# Reading a minibinder's interface with a plant repeat protein

The starting design is an 84-residue minibinder that lays its fourth and fifth helices against a largely helical patch of its target, a tetratricopeptide repeat-like superfamily protein from the Rosaceae. Every structure and binding outcome described here is a computational prediction, and nothing has been measured.

Target sequence: MSFSRILQRAFCTSTQPNPTTRQSIKAISTDLYKERNLKRLVEKFKKSSEIYRFRTKTSIYEDAVRRLAAAKRFKWIEEILEDQKKYPDFSNEGFAVRLVSLYGKAGMLENAQKVFDEMPDKNCERTVLSFNALLAACINSKKFDKVDEVFRGSRRSCQLNRMWCPIIL

Starting design: MKEEVKKILDKSGLKELIDKKEFEETVSDLKKLVKKYKKKSLEKGKELVMVIMAFLIEESNRQPKYANKLFEAYVRVYDFFMSN

Co-folded model of the target and the binder:
Amino acid sequence: MSFSRILQRAFCTSTQPNPTTRQSIKAISTDLYKERNLKRLVEKFKKSSEIYRFRTKTSIYEDAVRRLAAAKRFKWIEEILEDQKKYPDFSNEGFAVRLVSLYGKAGMLENAQKVFDEMPDKNCERTVLSFNALLAACINSKKFDKVDEVFRGSRRSCQLNRMWCPIIL
Amino acid sequence: MKEEVKKILDKSGLKELIDKKEFEETVSDLKKLVKKYKKKSLEKGKELVMVIMAFLIEESNRQPKYANKLFEAYVRVYDFFMSN
Repeated sequence: MSFSRILQRAFCTSTQPNPTTRQSIKAISTDLYKERNLKRLVEKFKKSSEIYRFRTKTSIYEDAVRRLAAAKRFKWIEEILEDQKKYPDFSNEGFAVRLVSLYGKAGMLENAQKVFDEMPDKNCERTVLSFNALLAACINSKKFDKVDEVFRGSRRSCQLNRMWCPIIL
Repeated sequence: MKEEVKKILDKSGLKELIDKKEFEETVSDLKKLVKKYKKKSLEKGKELVMVIMAFLIEESNRQPKYANKLFEAYVRVYDFFMSN
């Protein structure tokens, strides 16, 4: 946040929209879609993530991860997705599931598992949606034994926490 | 393999897995398909079971209230695969 924004309000009766307005979010998204330098994409993504409205845009997350994965830039995927864990959104299951799914699509099963395991520490409820995301990551990685291991693990977790569980029937 | 699983699930309608008769028919058809692919190789059997799980995940996300029933189908097919 620049000092000039505060002074601008104090000294003017009207001000131009700050580049972080709603129009800026559409401009930011377009700029990220068009960015061809992947290092700049990573830095812009992390900077833009400071804006709540940006974090609601699932499609830009998917685009960035897909492009970085195609270039085999897995450390850069980790950089942008691990950065997301600092935001309060991580207490929302939908946001956490997005991270699990993105890691899964990138073939980064260990990172997907870590997000899933960290959800309770962030006071984030895990429902069937969370387990489905982790199972899908296992399937995408072609880890047959891991699929069953995750499924059995969800049964034990649900029994201990008295939550809905896909395998308690 | 994907088309064969889709045909079985679409025939019964995923929303009709609530009906006990159609649920049992779906499970039976999936077991037959699993047996077919496991005869080809253990790896083909594993691949098929994972394809089945992928479809069940997609539907349980779409209709969470049926997730328990959908995953009961998986458990029965998986146990059949492992024991046969």

Residues numbered above 100 belong to the target, and the rest to the binder. On helix 4, Lys46, Val49 and Met50 gather around the target's Phe144. Met53, Ala54 and Ile57 cover a hydrophobic stretch that includes Leu135 and Ile139, while Ser60 and Asn61 hydrogen-bond to Asn132. On helix 5, Phe71, Tyr74 and Val75 meet the target's Phe151, and Tyr78, Phe81 and Met82 meet Phe144. Tyr78 also hydrogen-bonds to Asp148, and Asp79 forms a salt bridge with Arg152.

Each mutant is built from and compared with the incumbent, the best design so far.

## The aromatic face of helix 5

What happens with A54D/Y78R, given that Ala54 rests on the target's Ile139, and Tyr78 lies against Phe144 while hydrogen-bonding to Asp148? Predicted binding is weaker. Arg78 forms a salt bridge with Asp148, but it leaves Phe144 and comes near the like charge of Arg152. Asp54 sets a carboxylate against hydrophobic Ile139. Either cost could outweigh the new ion pair.

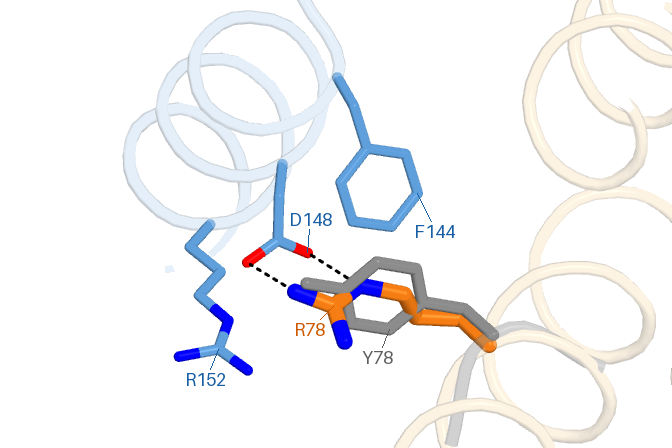
Y78R beside the target's Phe144, Asp148 and Arg152, with the old side chain in gray, the new one in orange and target residues in blue. The close-ups each come from a single predicted structure, whose polar contacts are dashed; some don't hold up in repeat predictions, and the text doesn't count them.

How does K46L/F71Y fare, when Lys46 leans on the target's Phe144 and Phe71 on Phe151 and Pro166? It ranks far lower. The binder shifts, and Leu46 only grazes Phe144. Tyr71 trades its old partners for Val128 and a hydrogen bond to Ser154, while Val49 loses Phe144 and Asn61 loses its bond to Asn132. The new polar contact seems a poor exchange for a loosened helix 4.

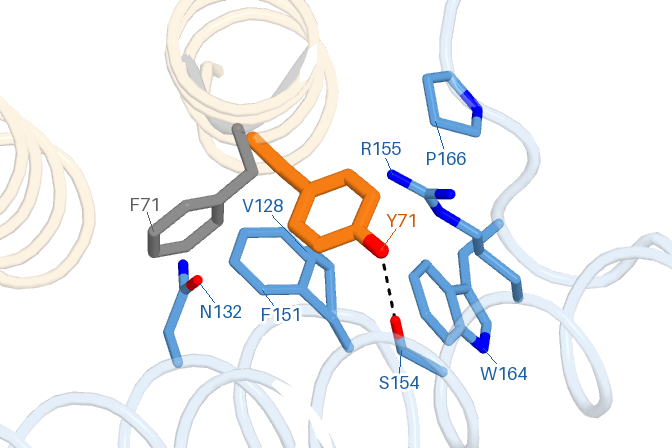
F71Y near the target's Val128, Phe151, Ser154 and Pro166, with the old binder laid onto the new pose.

And F71Y/F81I, which pairs the same substitution with a change to the ring at 81 that touches the target's Phe144? Predicted binding weakens. Tyr71 again bonds to Ser154 and leaves Phe151, though it keeps Pro166. Ile81 finds no lasting partner, and Tyr78 also slips off Phe144. Thinner cover of that ring may matter, but the tyrosine's own effect is not isolated.

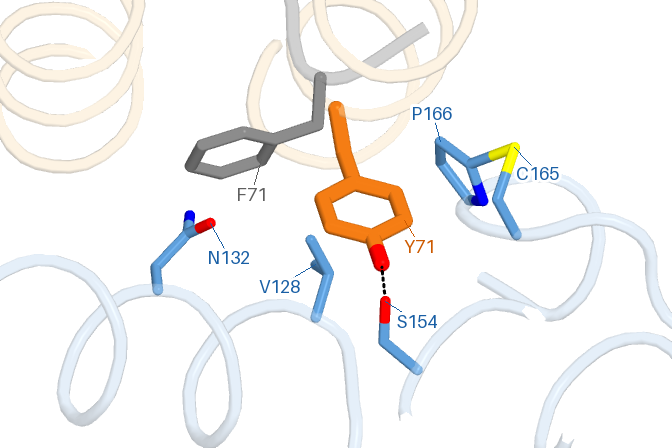
F71Y near the target's Val128, Ser154 and Pro166, with the old binder superimposed on the new pose.

What does Y78N/D79M do, replacing both the tyrosine on the target's Phe144 and Asp148 and the aspartate paired with Arg152? The mutant ranks far lower, and no reliable pose emerges. Asparagine is much shorter than tyrosine and methionine has no charge, so ring packing and a salt bridge are probably lost together.

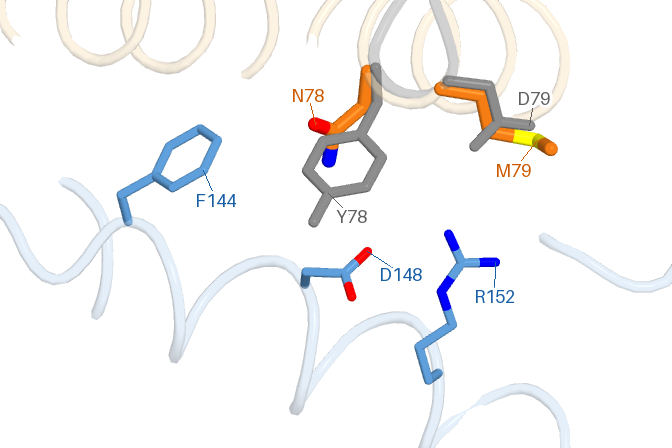
Y78N/D79M laid onto the earlier design's pose, beside the target's Phe144, Asp148 and Arg152.

## Around Asn132 and Phe151

Consider I57M/A67V: what follows when Ile57 sits against the target's Asn132 and Leu135, and Ala67 just brushes Val128? Predicted binding is much weaker, and the binder cannot be placed with confidence. Both substitutions keep hydrophobic character, which suggests a problem of shape.

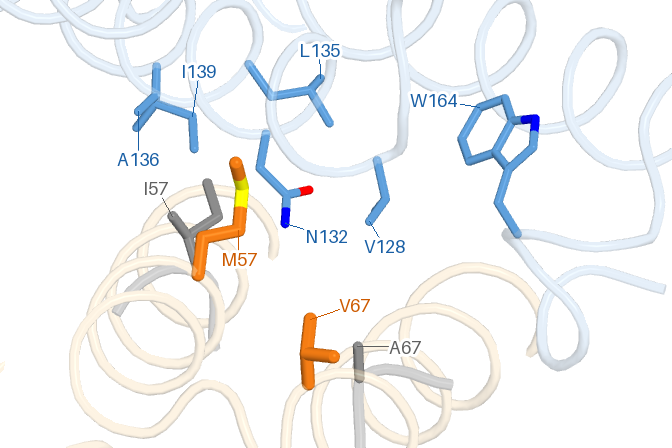
I57M/A67V among the target's Val128, Asn132, Leu135 and Ile139.

What about I57M alone, at that same spot on Asn132 and Leu135? It too ranks far lower. Met57 reaches both residues, but the pose moves, Asn61 loses its hydrogen bond to Asn132, and Tyr78 no longer packs against Asp148. Here a single substitution is responsible. The branched, fairly rigid isoleucine probably seats the helix in a way that flexible methionine does not.

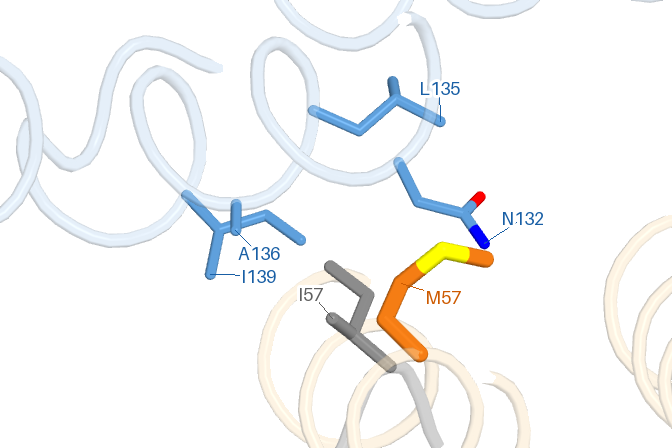
I57M beside the target's Asn132, Leu135, Ala136 and Ile139.

Where does E25K/V75S land, with Glu25 on helix 3 making no steady target contact and Val75 touching Phe151? It ranks higher and becomes the incumbent. Lys25 stays clear of the target, and Ser75 still meets Phe151. The binder resettles: Tyr74 gains Leu135 and a hydrogen bond to Asn132, Asn61 gives up its own bond there, and Phe71 reaches Val128. A smaller residue at 75 may allow this arrangement, although the charge reversal at 25 could also contribute.

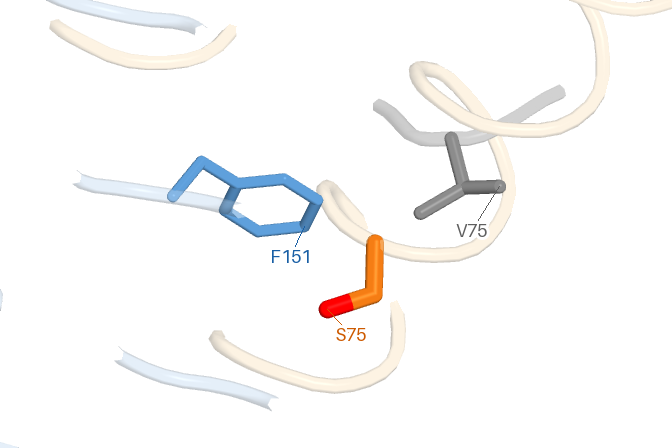
V75S next to the target's Phe151.

How does the new incumbent respond to K46R/I57E, which alters the lysine on the target's Phe144 and the isoleucine on Asn132 and Leu135? Predicted binding falls steeply, with no trustworthy pose. Arginine preserves a long, positive side chain, so the likelier cause is glutamate, which would bring a charge up against hydrophobic Leu135.

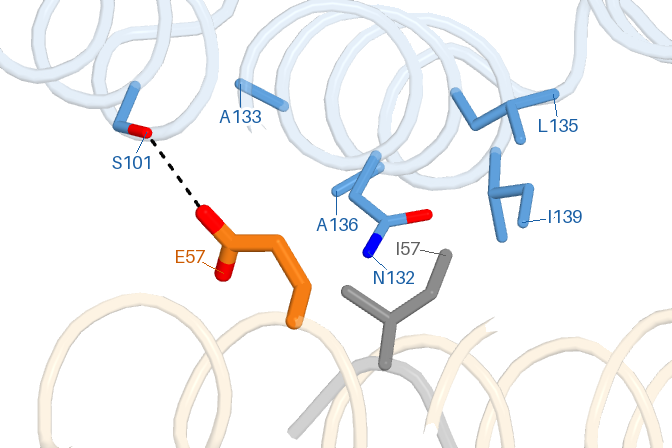
I57E near the target's Asn132, Leu135, Ala136 and Ile139.

What comes of F71R/Y74S, now that Phe71 touches the target's Val128 and Phe151, and Tyr74 spans Asn132, Leu135 and Phe151? This mutant ranks lower. Arg71 keeps Val128 and reaches Cys158 but leaves Phe151. Ser74 scarcely reaches Phe151 and loses its other partners. Removing both rings likely leaves this hydrophobic surface poorly covered.

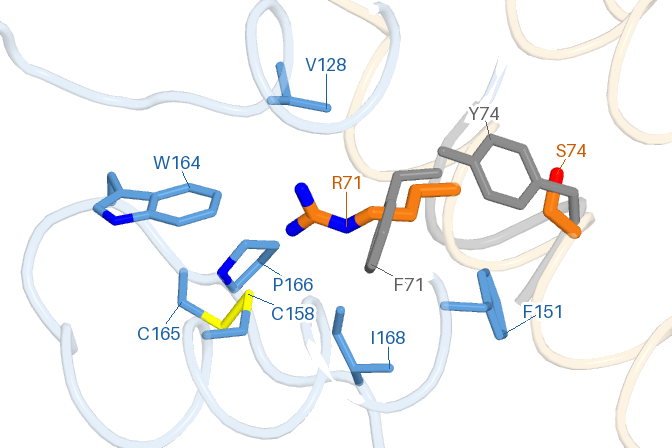
F71R/Y74S with the target's Val128, Phe151, Cys158 and Trp164.

Take S60G/Y78N: what is the effect of changing the serine bonded to the target's Asn132, along with the tyrosine on Phe144, Phe151 and Asp148? Predicted binding is far weaker, and the pose is uncertain. Glycine has no hydroxyl and tends to destabilize helices, while asparagine cannot supply a ring. Both mutants carrying Y78N lack a dependable pose, though each has another substitution.

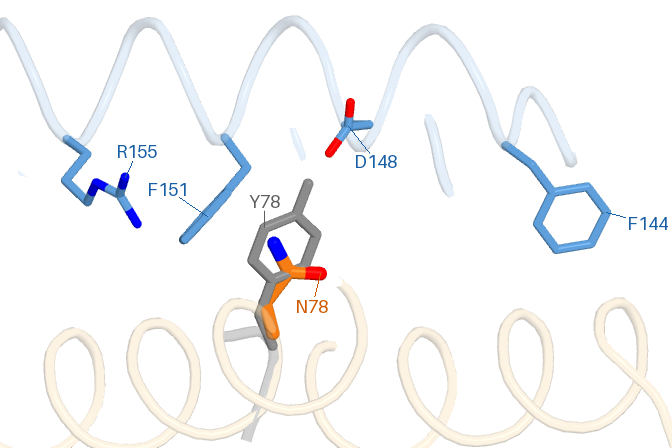
Y78N amid the target's Phe144, Asp148, Phe151 and Arg155.

And S60L/Y74W, where both original residues hydrogen-bond to the target's Asn132 and Tyr74 also covers Leu135 and Phe151? The design ranks much lower. Leu60 makes only glancing contact with Asn132, Trp74 retains just Phe151, and Met53 loses Val147. Extra bulk apparently cannot replace hydroxyls that satisfy the asparagine's amide.

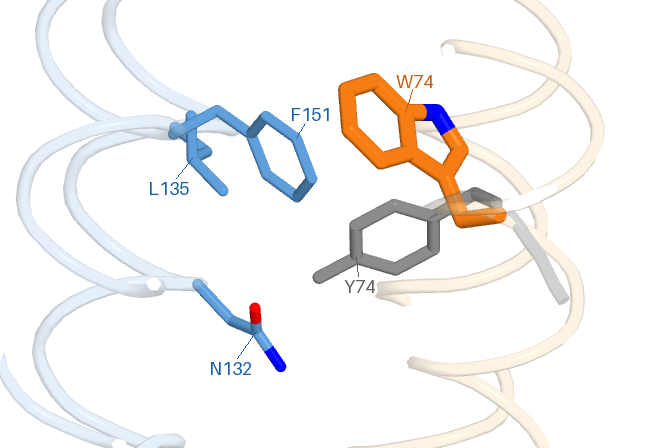
Y74W beside the target's Asn132, Leu135 and Phe151.

## From Ile139 to the Phe144 edge

What does M82R bring, at a position where methionine now hardly touches the target's Phe144? Predicted binding is stronger, and this mutant takes over as incumbent. Arg82 lightly contacts Asp148 and Arg152. Elsewhere Met53 gains Leu135 and Ile57 gains Ala136, while Phe71 leaves Phe151. The gain belongs to this substitution, but such faint contacts do not fully explain it. Attraction to Asp148 is one possibility.

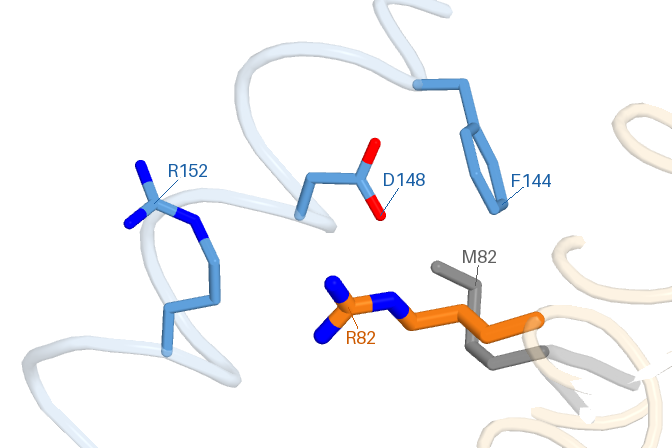
M82R near the target's Phe144, Asp148 and Arg152.

How does M50F/I57A compare, when Met50 nestles among the target's Ile139, Lys142, Phe144 and Val147, and Ile57 meets Asn132, Leu135 and Ala136? It ranks far below the incumbent. Phe50 keeps only Phe144 and Val147, and Ala57 only Asn132. The pose shifts, pulling Lys46 and Val49 off Phe144, although Glu58 gains a hydrogen bond to Asn140. A stiff ring at one site and too little bulk at the other plausibly unseat helix 4.

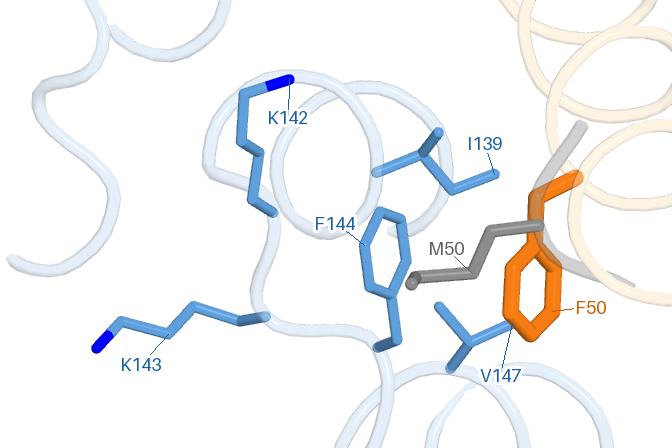
M50F among the target's Ile139, Lys142, Phe144 and Val147.

What of K46W/M53V, with Lys46 on the target's Phe144 and Met53 across Leu135, Ile139, Val147 and Phe151? Predicted binding is about the same, so the incumbent stays. Trp46 spreads over Phe144, Val147 and Asp148, while Val49, Tyr78 and Phe81 all lose Phe144. Val53 keeps every partner but Val147. The tryptophan seems largely to take over packing that its neighbors already provided.

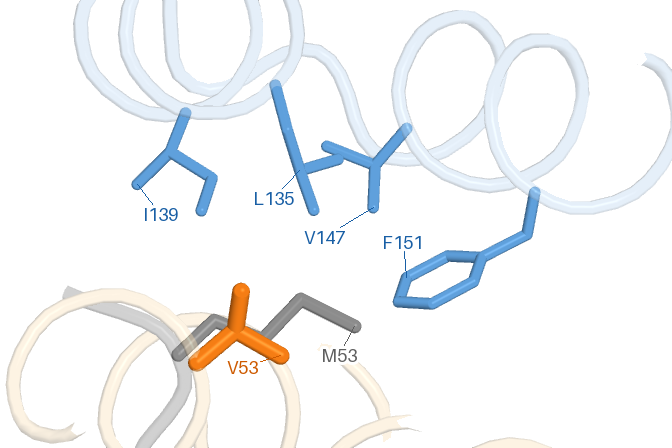
M53V facing the target's Leu135, Ile139, Val147 and Phe151.

How does E16F/M53I turn out, changing that same methionine along with a helix 2 glutamate that has no steady target contact? It ranks higher and is carried forward. Phe16 makes no lasting contact either. Ile53 touches Ile139 and Phe151 but gives up Leu135 and Val147, and Ile57 loses Ala136, so the contacts do not account for the improvement. A branched side chain may fit well at 53, or Phe16 may act through the binder's own fold.

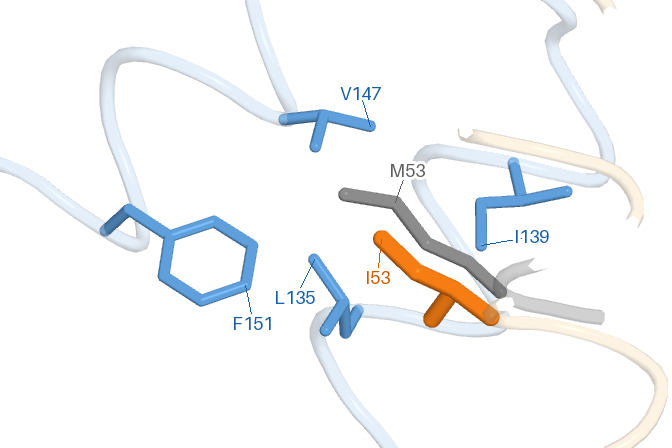
M53I facing the target's Leu135, Ile139, Val147 and Phe151.

What happens under M50Y/Y78L, with Met50 still among the target's Ile139, Lys142, Phe144 and Val147, and Tyr78 on Phe144, Phe151 and Asp148? Predicted binding is much weaker. Tyr50 hydrogen-bonds to the backbone of Phe144 but, like Phe50, loses Ile139 and Lys142. Leu78 keeps only Phe151. The binder shifts, and again Lys46 and Val49 leave Phe144. A ring at 50 probably fits poorly, and leucine cannot bond to Asp148.

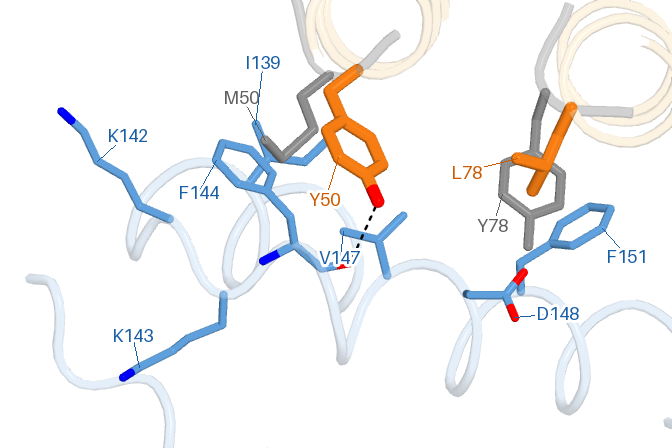
M50Y/Y78L with the target's Ile139, Lys142, Phe144, Asp148 and Phe151.

## What the target wants

The best design carries E16F/E25K/M53I/V75S/M82R. It ranks far higher than the start, and its interface is predicted with confidence. In this model Arg82 forms a salt bridge with the target's Asp148, despite lying close to Arg152, and Asp79 pairs with Arg155.

Final design: MKEEVKKILDKSGLKFLIDKKEFEKTVSDLKKLVKKYKKKSLEKGKELVMVIIAFLIEESNRQPKYANKLFEAYSRVYDFFRSN

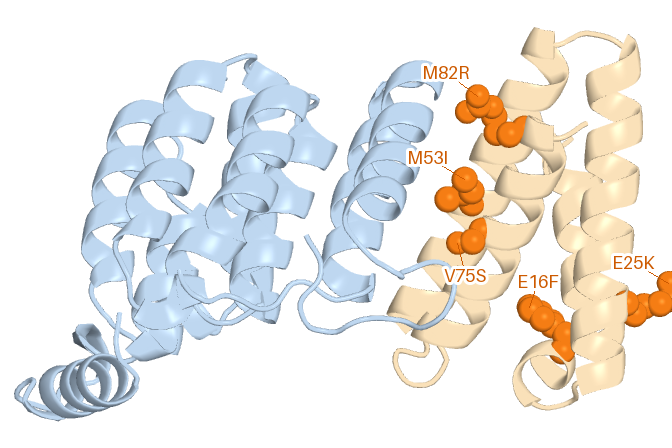
The whole final complex, with the target in pale blue, the binder in pale orange and the side chains that differ from the start as orange spheres.

The predictions favor aliphatic side chains along the binder's helix 4: flexible methionine at 50, isoleucine at 53 over the target's Ile139 and Phe151, and isoleucine at 57 against Leu135. Position 57 has the clearest evidence, since even methionine alone ranks far lower there. Lys46, Val49 and Phe81 help enclose Phe144.

On helix 5 they favor phenylalanine at 71, against the target's Val128, Phe131 and Trp164, and tyrosines at 74 and 78, each combining ring packing with a hydrogen bond. The target's Asn132 is served by Ser60 and Tyr74, and Asp148 by Tyr78 and Arg82. Serine at 75 is compatible with stronger predicted binding, though like the substitutions at 16, 25 and 53 it is never tested alone.

With the caution that most evidence comes from paired substitutions, the predictions argue against rings at 50, acidic residues at 54 or 57, replacing the aromatics at 71, 74 and 78, and removing the hydroxyls that face Asn132. They also suggest that a new hydrogen bond or salt bridge is seldom worth a loss of packing around the target's Phe144 and Phe151.